# Reading a nanobody interface with MM_0822

The target is UPF0235 protein MM_0822 from Methanosarcina mazei.

Target sequence: MRSMSFEEAIKSLDSGIIVDIEVTPGSRSLSVPSGYNEWRKRIEVKLTRNAQKGKANEQLIESLAELFGICSSDIFISSGATSSKKSLLIKGVSYQQAVLVFGKHLKG

Starting nanobody, numbered sequentially along its chain: DVQLVESGGGLVQPGGSLRLSCAASGFTFRVIMMGWFRQAPGKEREFIGAIKISDGSTYYAVSEKGRFTISRDNSKNTLYLQMNSLRPEDTAVYYCAADVRVVTGDYTDYKDYWGQGTLVTVSS

In silico complex, binder last:
Amino acid sequence: MRSMSFEEAIKSLDSGIIVDIEVTPGSRSLSVPSGYNEWRKRIEVKLTRNAQKGKANEQLIESLAELFGICSSDIFISSGATSSKKSLLIKGVSYQQAVLVFGKHLKG
Amino acid sequence: DVQLVESGGGLVQPGGSLRLSCAASGFTFRVIMMGWFRQAPGKEREFIGAIKISDGSTYYAVSEKGRFTISRDNSKNTLYLQMNSLRPEDTAVYYCAADVRVVTGDYTDYKDYWGQGTLVTVSS
């Protein structure tokens, strides 16, 4: 039941999804996803690059593109570019695909 | 930076009620949300509910059945958890948490602060 609560971070769109993410930049290792924050309703990620100058944002987009097997050009930060709380538009990924992919990694 | 101290835990009989308190101190103007969690022995920590500081709106975990009510006294920087119709399954350490906004330069970060917890035991 706990792994299913992460679905609250994902919203379906006609041509993709919006996902609410919480980023920890400058971590020792890359982990996408790394967990789910239930009270903030955000999927957690750990990135190794700096938060400043868009470096962590680039790594986030590349990591999500790899996770879903899509082009990084289909992923956009829709809010929170300078915040640890971000929302991303991911085109070409269905809600069901997102739940499957995130669920596989969050269930462990 | 922000300190949280829970109180009000103890032993209570099934069907009873208990009110937990969480006193916040330090740079409390940075707190944007406060909430309650609990952890029963051998189980993972469970979200109960939260209150948004700016407008006082509350929300609860999907699994919550309405026996618990979160409220806040702004003048005392104190968060409350009213627990009614307590059951043995409610036995746990209850934690207060704060969602704290931290701005460094042009970047906004968010950090969790936790209290030490207060033990609630529901037993006949």

All structures and binding changes here are computed, and none is confirmed by measurement.

## CDR3 beside target T82 to S84

Round 1 changes T to L at binder position 108, where threonine packs against target S83 and shares backbone hydrogen bonds with T82 and S84. The predicted effect is to reduce binding, so the starting design remains the current lead. The variant cannot be placed reliably on the target. Threonine branches at its beta carbon, unlike leucine, and may favor the extended backbone those bonds need.

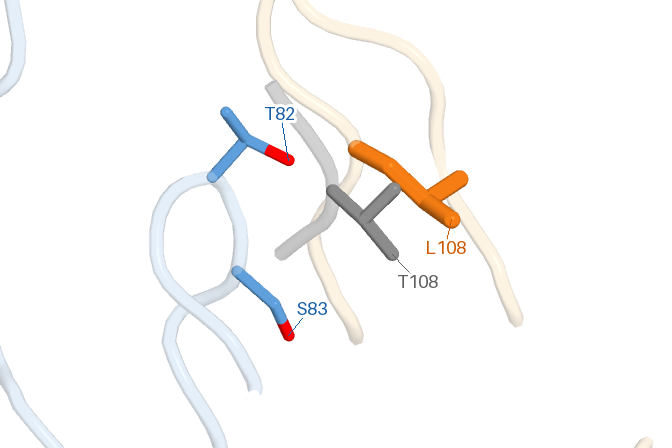
T to L at position 108 near target T82 and S83, with the old side chain gray, the new one orange and target residues blue. Here and below, any dashes link polar atoms that lie close in one sampled model; only those that persist from model to model count as bonds in the text.

## Around target W39 and R40

Round 2 changes Y to Q at position 59 in CDR2. The tyrosine lies against target W39 and K41 and hydrogen-bonds to the W39 backbone. With this mutation, the nanobody is expected to bind about as strongly, and the lead stands. Glutamine only grazes K41, and binder M33 loses W39, so the contacts do not explain the tolerance.

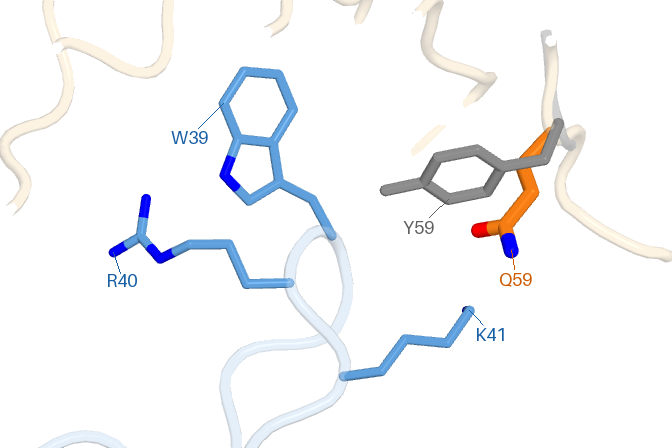
Y to Q at position 59, with target W39, R40 and K41.

Round 3 changes M to L at position 33, a CDR1 residue resting on target W39. Following this mutation, modelled binding is tighter, and the variant becomes the current lead. Leucine keeps W39 and also reaches target R40. Its compact, less flexible side chain probably fits this surface better.

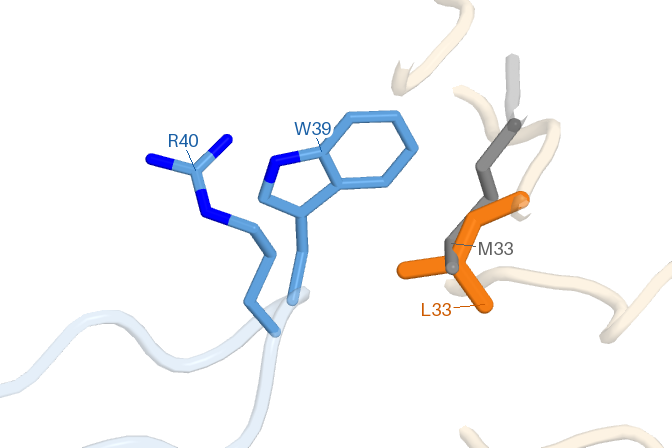
M to L at position 33, with target W39 and R40.

## CDR3 and its neighbors

Round 4 changes D to N at position 99. The aspartate touches target W39 and R40 and forms salt bridges with R40 and K85. The mutation is predicted to leave the binder about equally potent, and is not kept. The nanobody docks differently, with asparagine touching target S78 and hydrogen-bonding to the I77 backbone. The tie therefore does not show that the original salt bridges are dispensable.

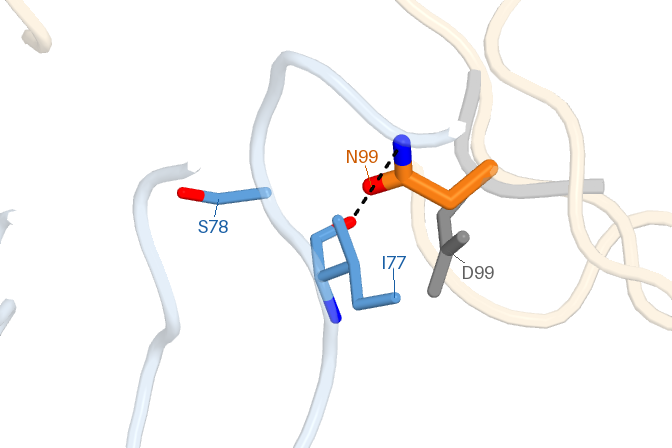
D to N at position 99 near target I77 and S78, with the old binder overlaid on the new pose.

Round 5 changes Y to F at position 107, where tyrosine covers target A51 and T82 to S84 and hydrogen-bonds to the S84 backbone. This does essentially nothing to computed binding, so tyrosine stays. Phenylalanine retains only T82, while binder L33, Y59 and V62 lose packing against target R40, W39 and S5, respectively. The hydroxyl seems unnecessary, though why these losses cost so little is unclear.

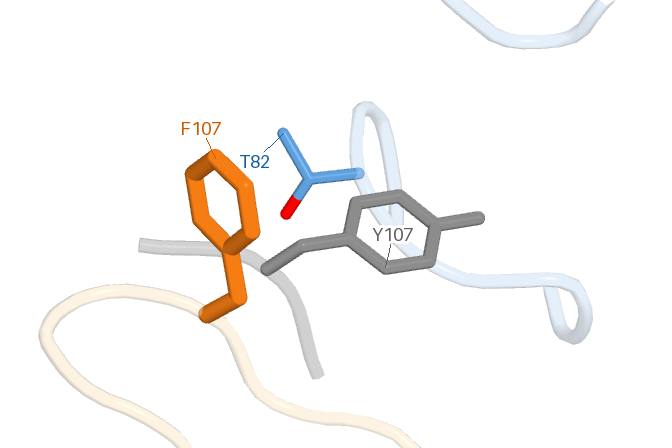
Y to F at position 107 near target T82, with the old binder overlaid on the new pose.

Round 6 combines G to R at position 35, D to W at 99, and Y to E at both 107 and 110. Binder G35 grazes target W39, D99 pairs with R40 and K85, Y107 covers A51 and T82 to S84, and Y110 leans on K85. So mutated, the nanobody probably binds less strongly in the prediction, and the lead is unchanged. It docks differently: R35 meets target S78, W99 meets F76 and I77, E107 pairs with K53, and E110 hydrogen-bonds to N57. No single mutation can be blamed.

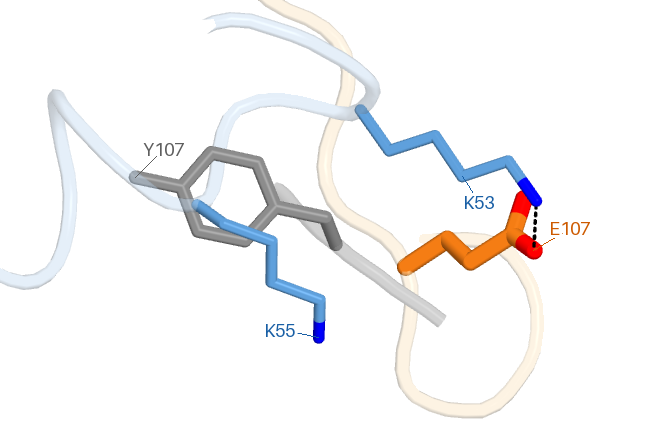
Y to E at position 107 near target K53 and K55, with the old binder overlaid on the new pose.

Round 7 changes A to L at position 98, which only brushes target W39. Afterward, predicted binding is looser, so alanine stays. Leucine adds no real contact with W39, and binder A97 loses its own. Binder Y107 trades target T82 and its S84 hydrogen bond for P25 and a bond to S83, while binder K65 gains target M1. The added bulk may displace CDR3.

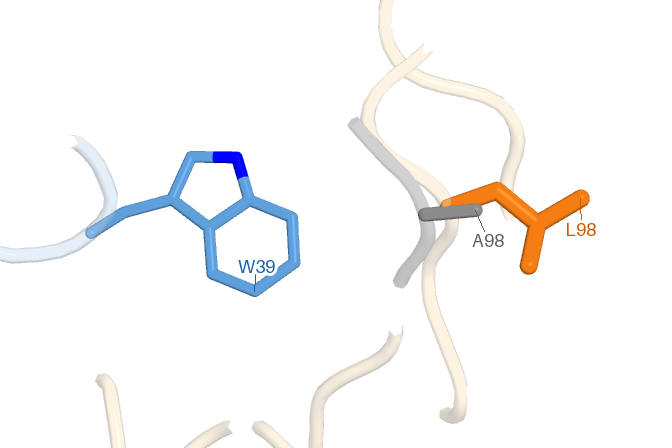
A to L at position 98, with target W39.

Round 8 tests Y to E at position 110 alone, replacing the ring that rests on target K85. The mutation is expected to make the binder less potent, and is dropped. No dependable docking arrangement emerges. Although glutamate could attract lysine, a ring against the lysine's hydrocarbon stem may be worth more here.

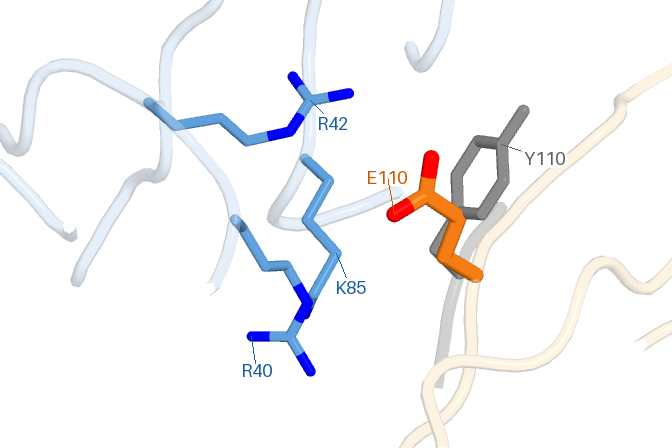
Y to E at position 110 near target R40, R42 and K85, with the old binder overlaid on the new pose.

## CDR1 and CDR3 together

Round 9 combines R to S at position 30, I to D at 32, Y to F at 107 and T to I at 108. Binder R30 and I32 have no lasting target contact, while Y107 and T108 line target T82 to S84. The computed effect is to improve binding, and all four mutations enter the current lead.

D32 gains a salt bridge to target K85, while S30 remains uninvolved. F107 packs along T82 to S84. I108, beta-branched like threonine, preserves the backbone pairing and adds a backbone hydrogen bond to S83. The new charge pair and backbone fit are plausible contributors, but neither is isolated.

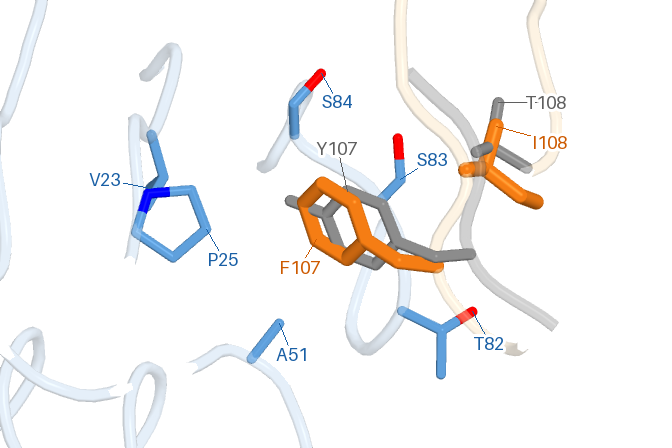
Y to F at position 107 and T to I at 108, with target V23, P25, A51 and T82 to S84.

Round 10 changes K to Y at position 111, which scarcely reaches target R40. With tyrosine there, the nanobody is predicted to bind less strongly, so lysine stays. The ring also only skims R40. Binder F107 exchanges target S83 and S84 for Q52, and binder V62 exchanges S5 for R2 and E38, suggesting an indirect disturbance of the fit.

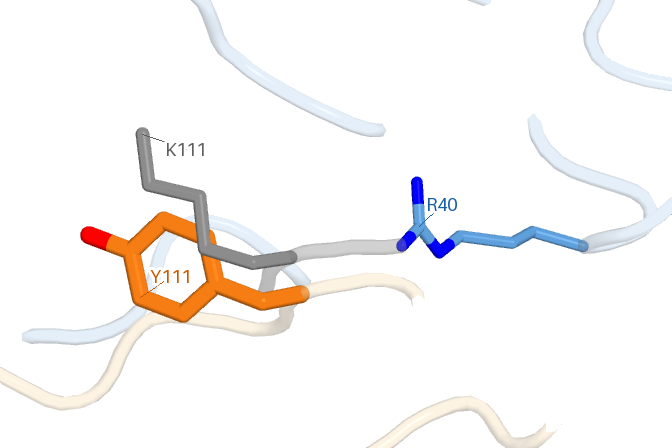
K to Y at position 111, with target R40.

Round 11 changes D to W at position 32, the aspartate paired with target K85. Following this mutation, modelled binding is far weaker, and aspartate is retained. The variant has no trustworthy placement. Lost charge pairing, added bulk or both could be responsible.

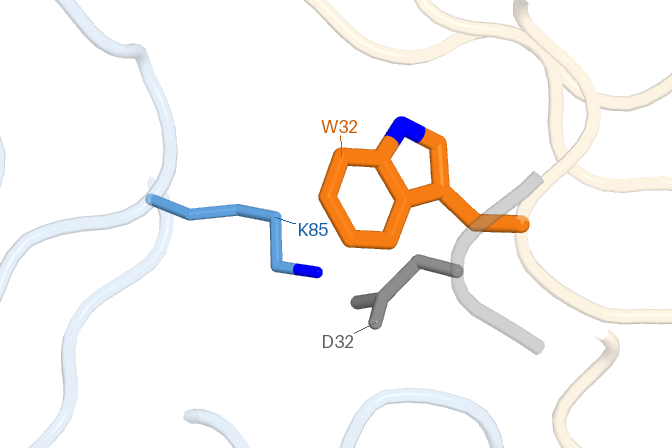
D to W at position 32, with target K85.

## The surface surrounding target W39

Round 12 repeats Y to Q at position 59 on the current lead, where tyrosine still packs against target W39 and K41 and bonds to the W39 backbone. The mutation is predicted to render the binder far less potent, and is discarded. Glutamine keeps the backbone bond and adds one to K41, but the ring's packing disappears. Binder L33 also loses W39 and R40, and binder F47 loses E38. Since the same mutation is neutral in round 2, the ring's value apparently depends on the surrounding sequence.

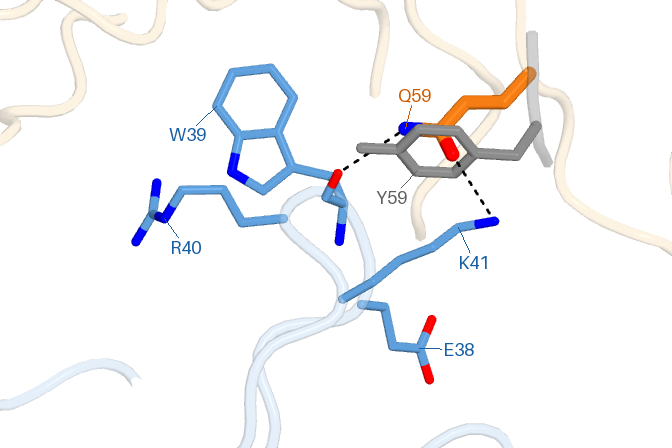
Y to Q at position 59, with target E38, W39, R40 and K41.

Round 13 combines L to K at position 33, M to F at 34, A to M at 50 and I to K at 108. Binder L33 touches target W39 and R40, M34 grazes W39, A50 sits against it, and I108 pairs with the T82 and S84 backbone. The expected effect is to reduce binding greatly, so none is kept. No reliable complex emerges. The lysines may repel target R40 and K85, and the larger residues may crowd W39, but these effects cannot be separated.

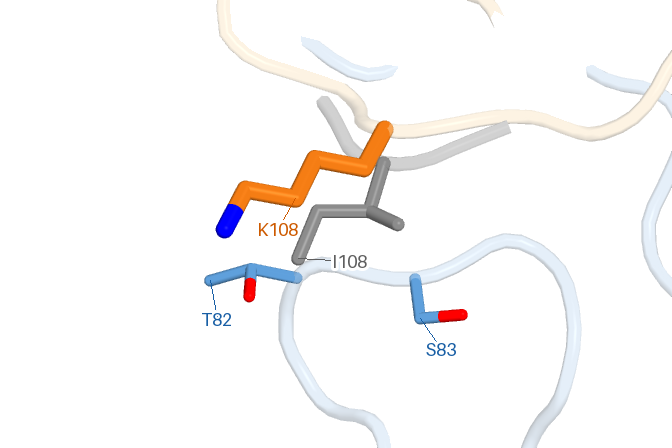
I to K at position 108, with target T82 and S83.

## Beside target S84

Round 14 changes D to F at position 109, where aspartate hydrogen-bonds to target S84. With this mutation, the nanobody is predicted to bind more strongly, and it becomes the current lead. Phenylalanine hardly touches S84, and binder I108 loses its hydrogen bond to S83, so the contacts do not explain the gain.

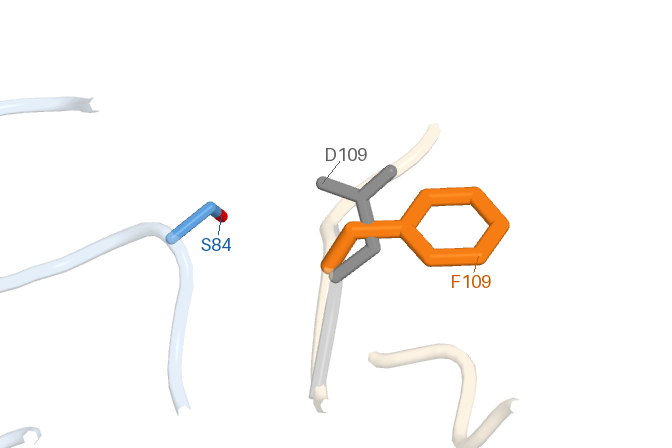
D to F at position 109, with target S84.

## The whole interface

The best design carries S30, D32, L33, F107, I108 and F109. It is predicted to bind far better than the start, with moderate confidence in its modelled interface.

Final sequence: DVQLVESGGGLVQPGGSLRLSCAASGFTFSVDLMGWFRQAPGKEREFIGAIKISDGSTYYAVSEKGRFTISRDNSKNTLYLQMNSLRPEDTAVYYCAADVRVVTGDFIFYKDYWGQGTLVTVSS

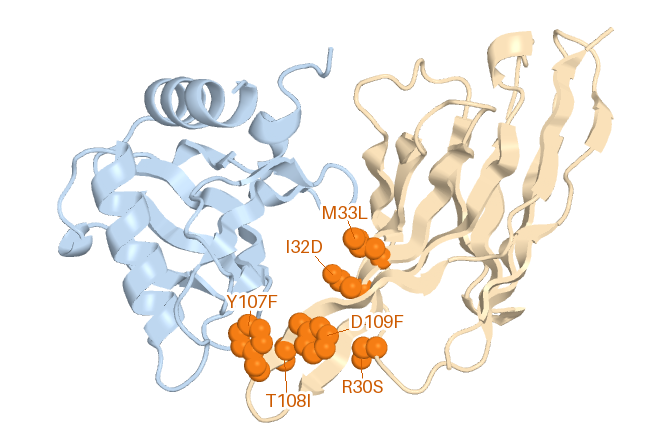
The final complex, with the target pale blue, the binder pale orange and side chains that differ from the start as orange spheres.

The predictions favor surrounding target W39 with aromatic and nonpolar binder residues: L33, F37, F47 and Y59, with small alanines at 50 and 97. They favor acidic residues at 32, 99 and 112 to pair with target R40 and K85, alongside a ring at 110 against K85. Along target T82 to S84, they favor an aromatic residue at 107 and backbone pairing at 108, apparently suited by a beta-branched side chain. Phenylalanine is preferred to aspartate at 109, for unclear reasons.

They argue against leucine at 98 or 108, tryptophan at 32, glutamate at 110, tyrosine at 111 and, in the later sequence, glutamine at 59. Adding positive charge and bulk together around this site is also disfavored.